Minibinder swaps against TrmO

The target is the bacterial tRNA (N6-threonylcarbamoyladenosine(37)-N6)-methyltransferase TrmO.

Target sequence: MDKELCIIGYVESSLTSKDEAPKMEDENAPQAMVRIDPVYRAAMQNLAPGDDVILLTWLHEANRSYLQVHPRGDVHREKRGVFSTRSPDRPNPIGIHRVTLLAVDNGEEPSILVDGIEALNGTPVLDIKPVARTYRSDEEL

Starting binder: SDDDANDDNGTSPAAVARRKRHAALVNRLYVQAKRAKTIAELRAVLAKVQDAYRKIKSKKTRKTLMHIINLVQRKLRVALQ

The predicted pose of the binder on its target:
């Protein structure tokens, strides 16, 4: 069995360098498109505008050798092990982005439009998972 | 008119219904913009998205419509080369 991750698509964004990216979730990230490889079109069935999903990205420009980082790059703060941080500079630089789908095109060139993502243009996308949730009564018991 | 209201944060049945209608419209316009190839198709979809932008007061919907306008305008610039 092959253990290699499959890239399912790519982010298309106005963000083209790290200096343009919003820092952390308290800044406005721009709307972006995610272009999906047509091989995975069937997996997009039932995605709809208004859905909240988690995008998993590969932060391909990250430094994979770091095991400790200063939080938010602030050298005045004590270093922490990367697994206690959200730093992209880590052994497997997987980005986690909770987004709302604004539009879905499941045609010959499938894509989604999302409400905001801080990933740079060209960032590979690994997976899309629903945020568990618009259903209430049974789960709240 | 229903499109005159900014219902981004409203919870009434009318506000929810309006947001759903706006989401459906946005999705149709996005798909048309994505699939348009000729100058004529691009100009037609641009007119539709600009008209929706003028009529809809929702800040969230207007932000998305502006993204679609920019998409179509970029495609037009390429097609006119």
């Amino acid at each position: 069995m092959d253990k290699e991750l499959c890239i399912i698509g790519y982010v298309e964004s106005s963000l083209t360098s790290k200096d343009e990216a919003p820092k952390m979730e308290d800044e406005n990230a721009p709307q972006a498109m995610v272009r999906i490889d047509p091989v995975y079109r069937a997996a997009m069935q039932n995605l709809a505008p208004g859905d909240d999903v988690i995008l998993l990205t590969w932060l391909h420009e990250a430094n994979r050798s770091y095991l400790q980082v200063h939080p938010r790059g602030d050298v005045h703060r004590e270093k922490r092990g990367v697994f206690s941080t959200r730093s992209p500079d880590r052994p497997n630089p997987i980005g986690i982005h909770r987004v709302t789908l604004l539009a879905v095109d499941n045609g010959e060139e499938p894509s989604i439009l999302v409400d905001g993502i801080e990933a740079l243009n060209g960032t590979p996308v690994l997976d899309i998972k629903p945020v568990a949730r618009t259903y209430r009564s049974d789960e709240e018991l | 008119s229903d499109d005159d209201a900014n219902d981004d944060n409203g919870t009434s049945p009318a506000a929810v219904a309006r947001r759903k209608r706006h989401a459906a419209l946005v999705n149709r316009l996005y798909v048309q913009a994505k699939r348009a190839k000729t100058i004529a198709e691009l100009r037609a979809v641009l007119a539709k998205v600009q008209d929706a932008y003028r009529k809809i007061k929702s800040k969230k919907t207007r932000k998305t419509l502006m993204h679609i306008i920019n998409l179509v305008q970029r495609k037009l610039r390429v097609a006119l080369q």

Structures and outcomes alike are computed: a prediction of each interface, rather than an experiment, decides how a design fares.

Design 1. V31H+R35K changes two residues on the starting binder's first helix: Val31 rests against target Asp105, and Arg35 forms a salt bridge with it. Predicted affinity comes out far behind that of the start, which remains the incumbent. No reliable binding mode emerges. Disturbed contacts with Asp105 may be responsible, but neither swap is isolated.

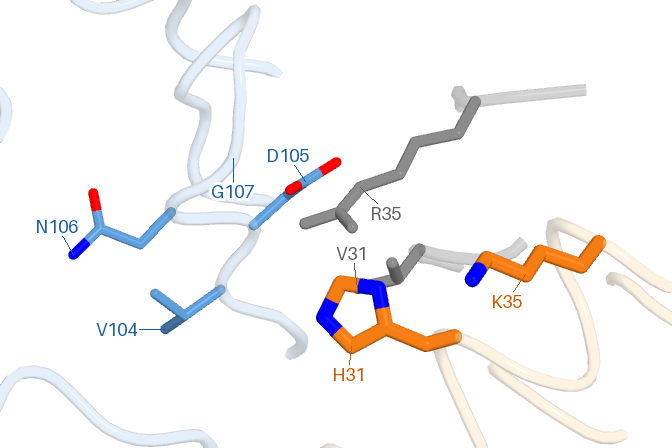
V31H+R35K near target Val104 and Asp105, with old side chains gray, new ones orange and target residues blue. Dashes in these pictures mark polar contacts in a single prediction; the description keeps to bonds found in a majority of the models.

Design 2. V31L+K34Y replaces Val31, beside target Asp105, and Lys34, which touches target Met33 and hydrogen-bonds to the Glu109 backbone. Modelled association is disfavored relative to the incumbent. The binder docks differently, with Leu31 on target Ala103 and Asp105, and Tyr34 on target Ala32, Met33 and Leu113. The bulkier pair may fit the original arrangement poorly.

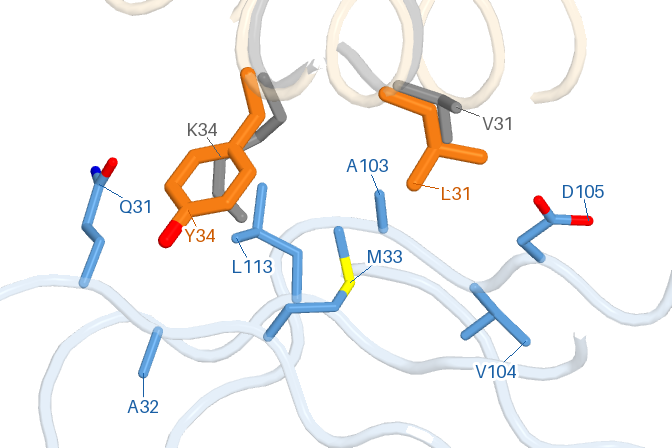
V31L+K34Y near target Met33, Asp105 and Leu113, with the old binder laid onto the new pose.

Design 3. Y30H+K63L alters Tyr30, which lies across target Met33, Ala103, Asp105 and Leu113 and hydrogen-bonds to Ser111, and third-helix Lys63, which touches target Gln31. Predicted affinity drops sharply, and the binder cannot be placed with confidence. Losing the tyrosine's broad footprint is a plausible cause, though the swaps come together.

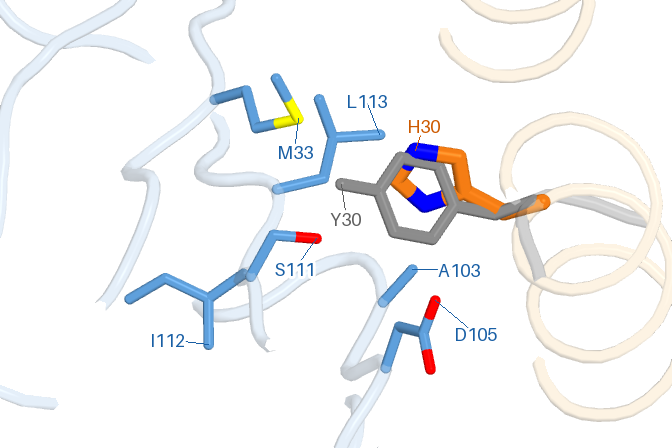
Y30H near target Met33, Ser111 and Leu113, with the variant laid onto the earlier pose.

Design 4. N27L+R35Y removes binder Arg35's salt bridge to target Asp105 and replaces Asn27, which sits against target Pro49 and Ala103 and hydrogen-bonds to the Val104 backbone. According to the model, the pair greatly decreases binding. No dependable complex forms, perhaps because neither new side chain can reproduce the polar interaction it replaces.

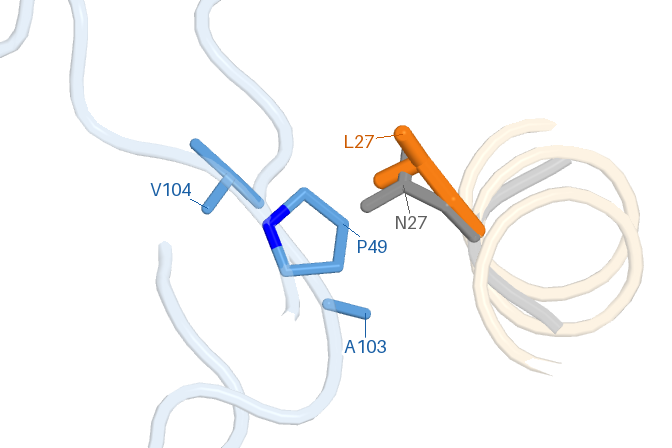
N27L near target Pro49, Ala103 and Val104, with the variant laid onto the earlier pose.

Design 5. N27V alone removes the amide that bonds to the backbone of target Val104. It produces much looser predicted binding than the incumbent, with no settled docking position. Valine's side chain cannot hydrogen-bond and its branching suits helices poorly, so either property could matter.

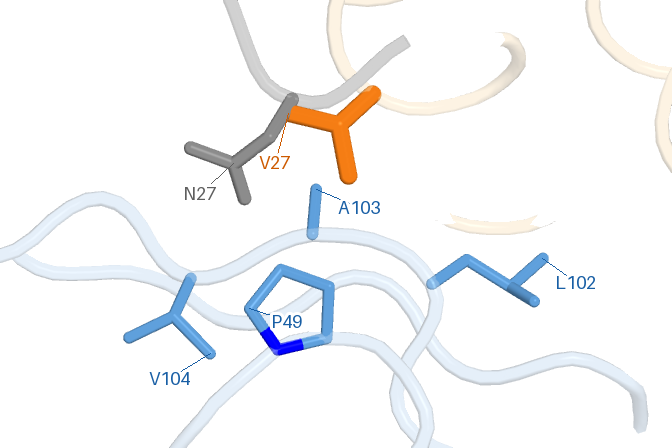
N27V near target Pro49, Ala103 and Val104.

Design 6. K34V+T64Q changes Lys34, which meets target Met33 and Glu109, and Thr64, which hydrogen-bonds to target Gln31 and touches Leu102. Computed affinity comes out far behind the incumbent's. The binder's placement becomes uncertain, possibly because polar contacts on both helices are disturbed at once.

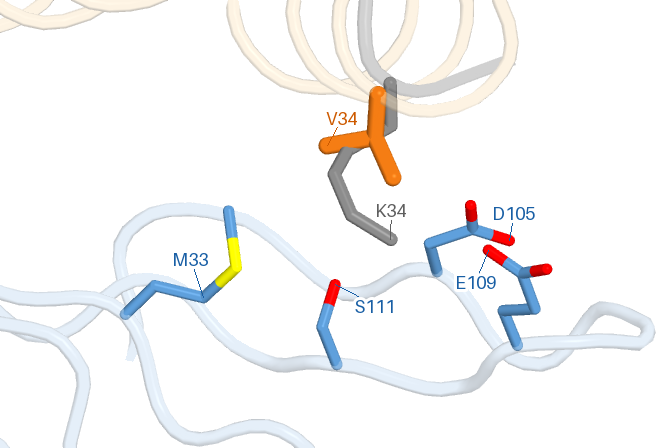
K34V near target Met33, Glu109 and Ser111.

Design 7. K34E+R35E reverses the charges of binder Lys34, bonded to the target Glu109 backbone, and binder Arg35, paired with target Asp105. Predicted association is on par with the incumbent, which stays. Glu34 forms a salt bridge with the target's own Arg35 and a hydrogen bond to its Ser111, while binder Tyr30 gains contact with target Val104. Both glutamates lie near target Asp105, however, so repulsion and the lost salt bridge may cancel those gains.

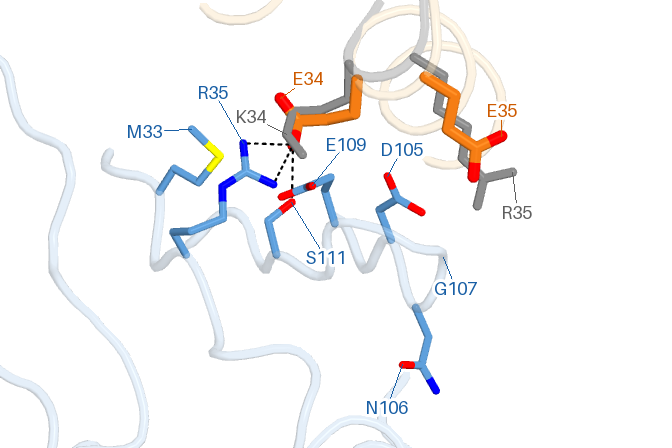
K34E+R35E near target Arg35, Asp105 and Ser111.

Design 8. Y30H alone shrinks the ring that spans target Met33, Ala103, Asp105 and Leu113 and bonds to Ser111. Modelled affinity falls steeply, and no convincing pose remains. This swap is thus enough to account for design 3. The smaller, more polar histidine probably cannot cover the same patch.

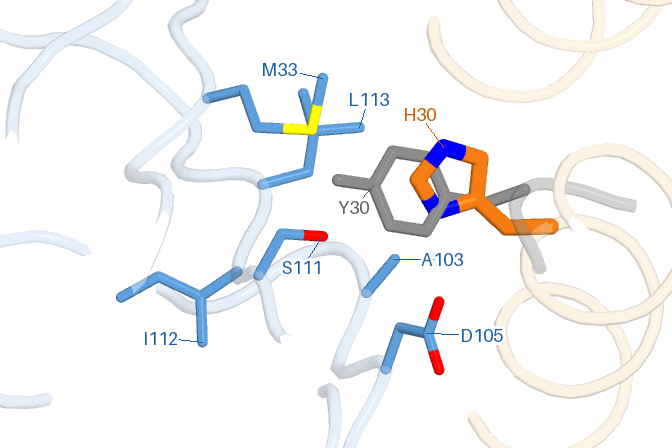
Y30H near target Met33, Ala103, Ser111 and Leu113.

Design 9. A5V+L71Y changes Ala5 in a loop and Leu71 on the third helix, neither in consistent contact with the target. The model predicts increased binding, and this becomes the incumbent. Tyr71 reaches target Met33, while Val5 stays unengaged. Binder Lys34 adds contact with target Ser111 and a salt bridge to Asp105, and binder Lys63 eases off target Gln31. The new ring against methionine is the likelier contributor, although it is not tested alone.

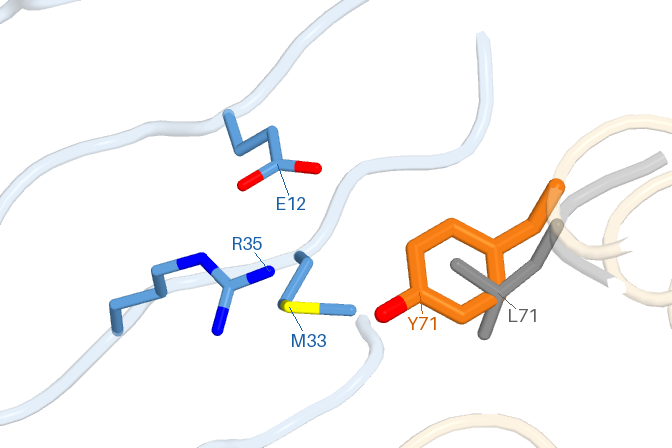
L71Y near target Glu12, Met33 and Arg35.

Design 10. N27G+K34R replaces Asn27, bonded to target Val104, and Lys34, now touching target Met33, Asp105, Glu109 and Ser111. The pair produces far looser predicted binding. Gly27 only grazes target Ala103. Arg34 hydrogen-bonds to target Glu109 and Ser111 but loses the Asp105 salt bridge. Glycine's missing amide and its flexibility in a helix may explain much of the loss.

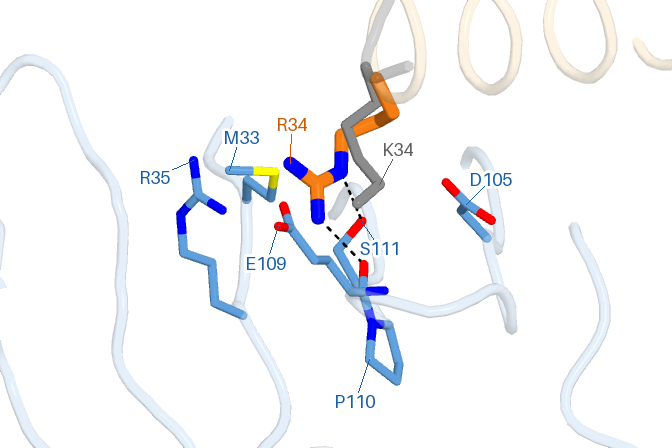
K34R near target Met33, Asp105, Glu109 and Ser111.

Design 11. K63N+Y71F alters Lys63, which only brushes target Asn28 and Gln31, and Tyr71, which leans on target Met33. Predicted affinity comes out behind the incumbent's. Asn63 scarcely reaches Gln31, and Phe71 holds no stable contact. The tyrosine hydroxyl may help position the ring, though K63N could also contribute.

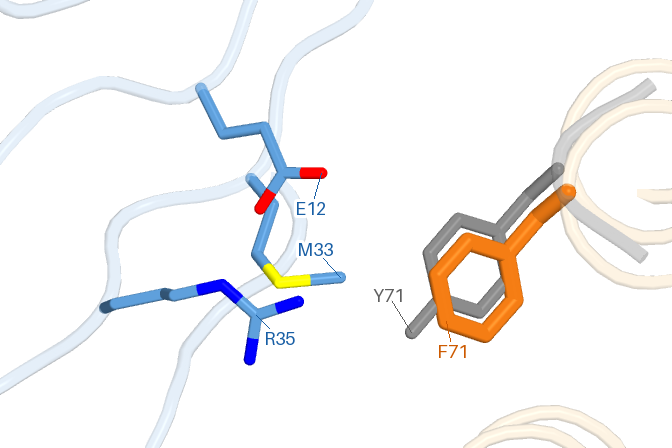
Y71F near target Glu12, Met33 and Arg35.

Design 12. S1D+H67Y changes Ser1, a loop residue with no lasting target contact, and His67, which lies against target Gln31 and Leu113. Modelled association is strongly favored, making this the incumbent. Tyr67 keeps the same partners, Asp1 remains unengaged, and binder Lys63 settles back onto target Gln31. A larger, less polar ring may fill the site better, but the contacts hardly explain so large a gain, and neither swap is isolated.

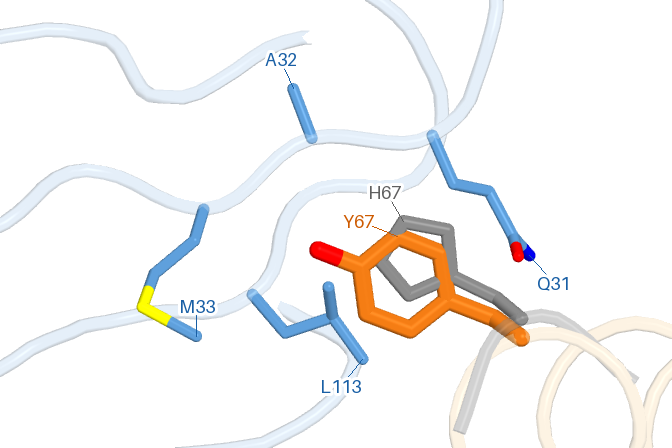
H67Y near target Gln31, Met33 and Leu113.

Design 13. R35Q+Y67S replaces binder Arg35, paired with target Asp105, and Tyr67, on target Gln31 and Leu113. Predicted affinity slips a long way. Gln35 finds no steady partner, and Ser67 hydrogen-bonds to Gln31 but no longer reaches Leu113. That bond apparently cannot repay the loss of both a salt bridge and aromatic packing.

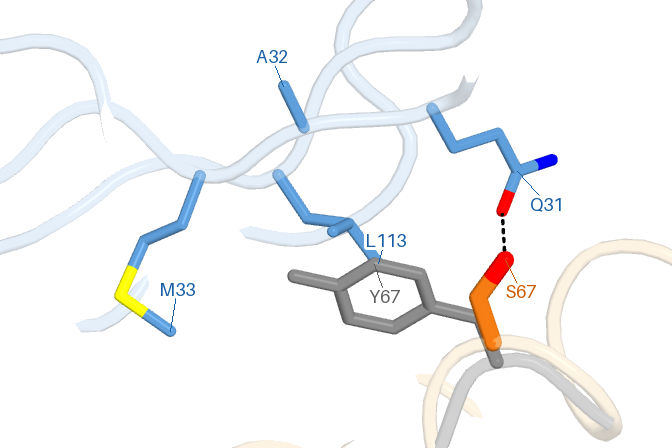
Y67S near target Gln31 and Leu113.

Design 14. K63T+Y67W changes two residues that touch target Gln31, with Tyr67 also covering target Leu113. In the model, binding is essentially unaffected, and the incumbent stays. Trp67 keeps both partners and adds target Met33 and a hydrogen bond to the Gln31 backbone. Thr63 only skims Gln31, and binder Lys34 loses a hydrogen bond to target Ser111, so gains and losses may balance.

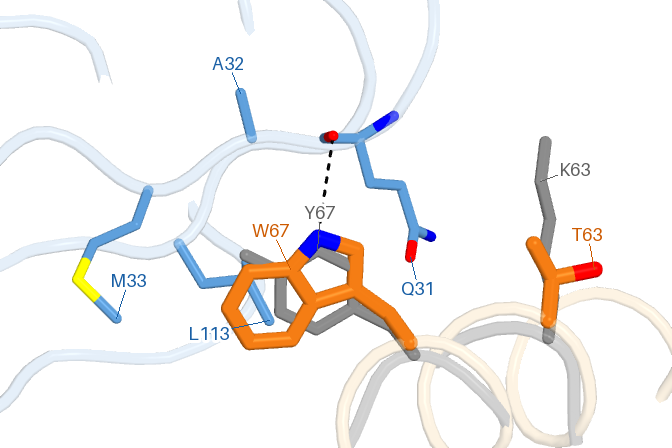
K63T+Y67W near target Gln31, Met33 and Leu113.

Design 15. V31H+K34R replaces Val31, against target Asp105, and Lys34, which bridges to that aspartate and also meets target Met33, Glu109 and Ser111. Predicted binding is about equivalent, so neither swap is kept. His31 hydrogen-bonds to the target Val104 backbone, and binder Tyr67 gains target Ala32 and a bond to the Met33 backbone. These may offset the salt bridge that Arg34 fails to make.

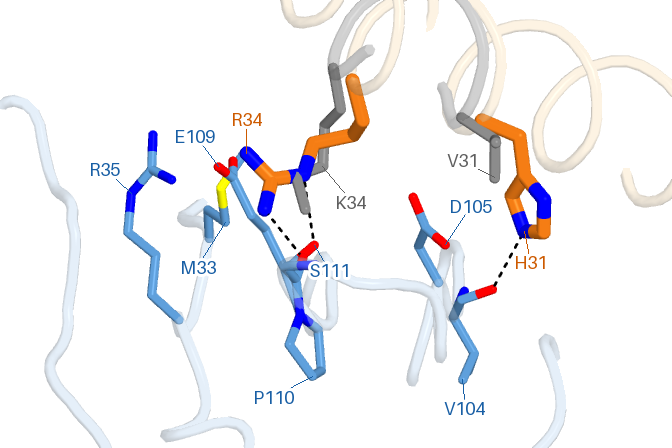
V31H+K34R near target Val104, Asp105 and Ser111.

Design 16. N27L+Y30Q removes both Asn27's bond to target Val104 and the Tyr30 ring over target Met33, Ala103 and Leu113. Computed affinity comes out far behind the incumbent's, with no trustworthy pose. This fits the earlier single swaps, which suggest that each residue is hard to replace.

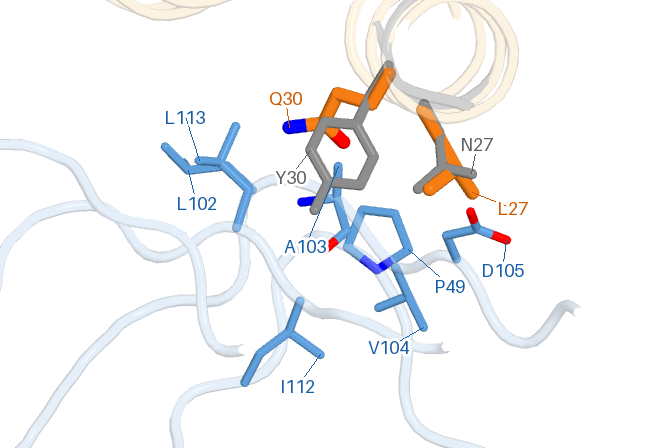
N27L+Y30Q near target Pro49, Val104 and Leu113, with the variant laid onto the earlier pose.

Design 17. Y30A+Y71F changes two tyrosines that touch target Met33, with Tyr30 also reaching target Ala103, Asp105, Ser111 and Leu113. Predicted association is heavily disfavored. Ala30 makes only glancing contact with Ala103 and Leu113, and binder Lys63 loses its packing against target Gln31. Phe71 still meets Met33, so the space left at position 30 is the likelier cause.

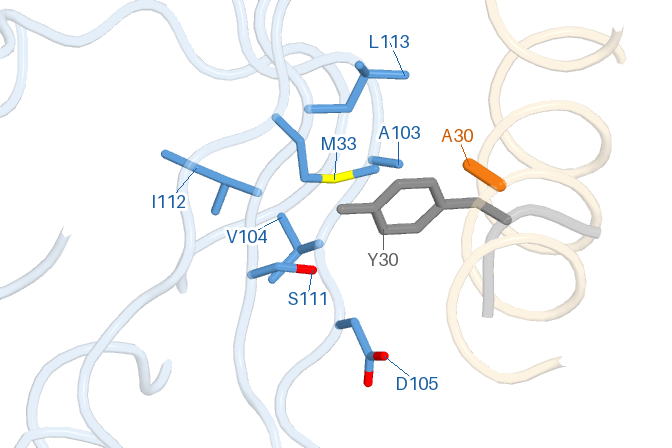
Y30A near target Met33, Ala103 and Leu113.

Design 18. Y30R puts a long, charged side chain where the ring covers target Met33, Ala103 and Leu113 and bonds to Ser111. Modelled affinity plunges, and the binder has no well-defined position. As with histidine, glutamine and alanine, the probable problem is losing a broad ring that suits this largely nonpolar surface.

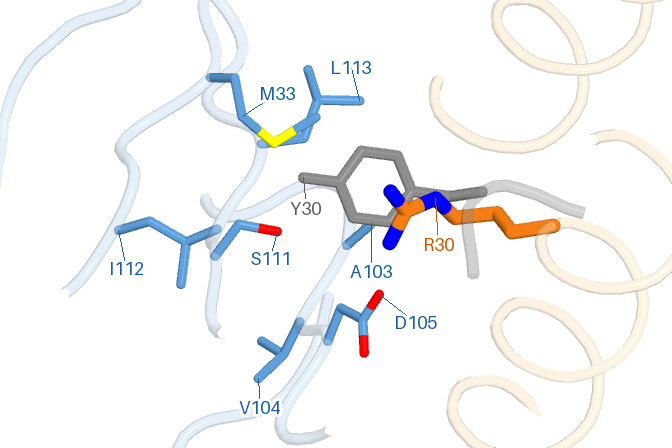
Y30R near target Met33, Asp105 and Leu113.

Design 19. K34D reverses the charge of Lys34, which pairs with target Asp105 and contacts Met33, Glu109 and Ser111, but sits near the like-charged target Arg35. The model predicts increased binding, and the swap is kept. Asp34 forms a salt bridge with target Arg35 and retains the Ser111 hydrogen bond. Binder Arg35 adds packing against target Asp105, and binder Tyr67 against target Ala32. Turning repulsion from the target's arginine into attraction seems to outweigh placing an acid beside Asp105.

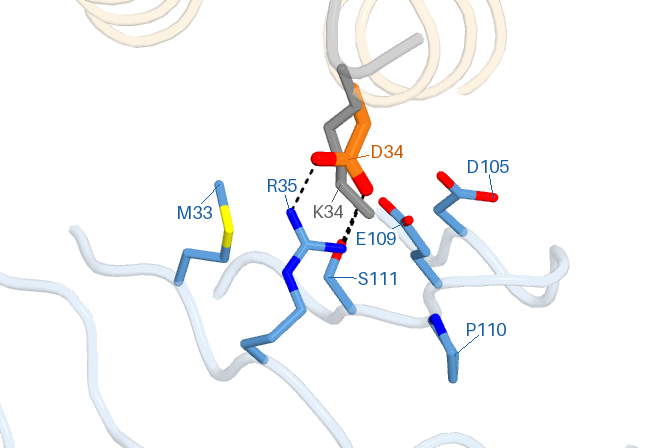
K34D near target Arg35, Asp105 and Ser111.

The best design overall carries S1D+A5V+K34D+H67Y+L71Y. Its interface is confidently modelled, and its predicted binding is far better than the start's.

Final binder: DDDDVNDDNGTSPAAVARRKRHAALVNRLYVQADRAKTIAELRAVLAKVQDAYRKIKSKKTRKTLMYIINYVQRKLRVALQ

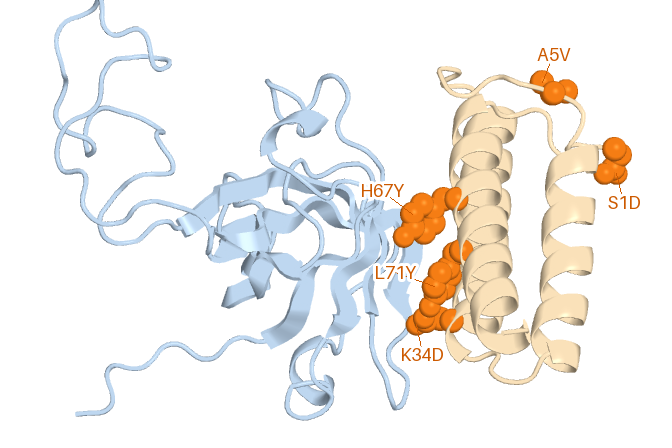
The final complex, with the target pale blue, the binder pale orange and side chains that differ from the start as orange spheres.

The predictions favor a binder that sets its first and third helices against the target's strands. On the first helix, they call for Asn27, bonded to the target Val104 backbone, and Tyr30, covering target Met33, Ala103 and Leu113 while bonding to Ser111. They also favor complementary charges, with binder Asp34 facing target Arg35 and binder Arg35 facing target Asp105. Binder Val31 packs beside that aspartate, and histidine is tolerated there in one of two combinations.

On the third helix, the predictions favor a large aromatic at position 67 over target Gln31 and Leu113, and tyrosine at 71 against target Met33, where it also hydrogen-bonds to target Arg35 in the final design. Both preferences rest on paired swaps. Binder Lys63 and Thr64 add contacts with target Gln31, while the loop swaps have no evident role. The changes to avoid are replacing Asn27 or Tyr30 and, less certainly, shrinking position 67 or removing the Tyr71 hydroxyl.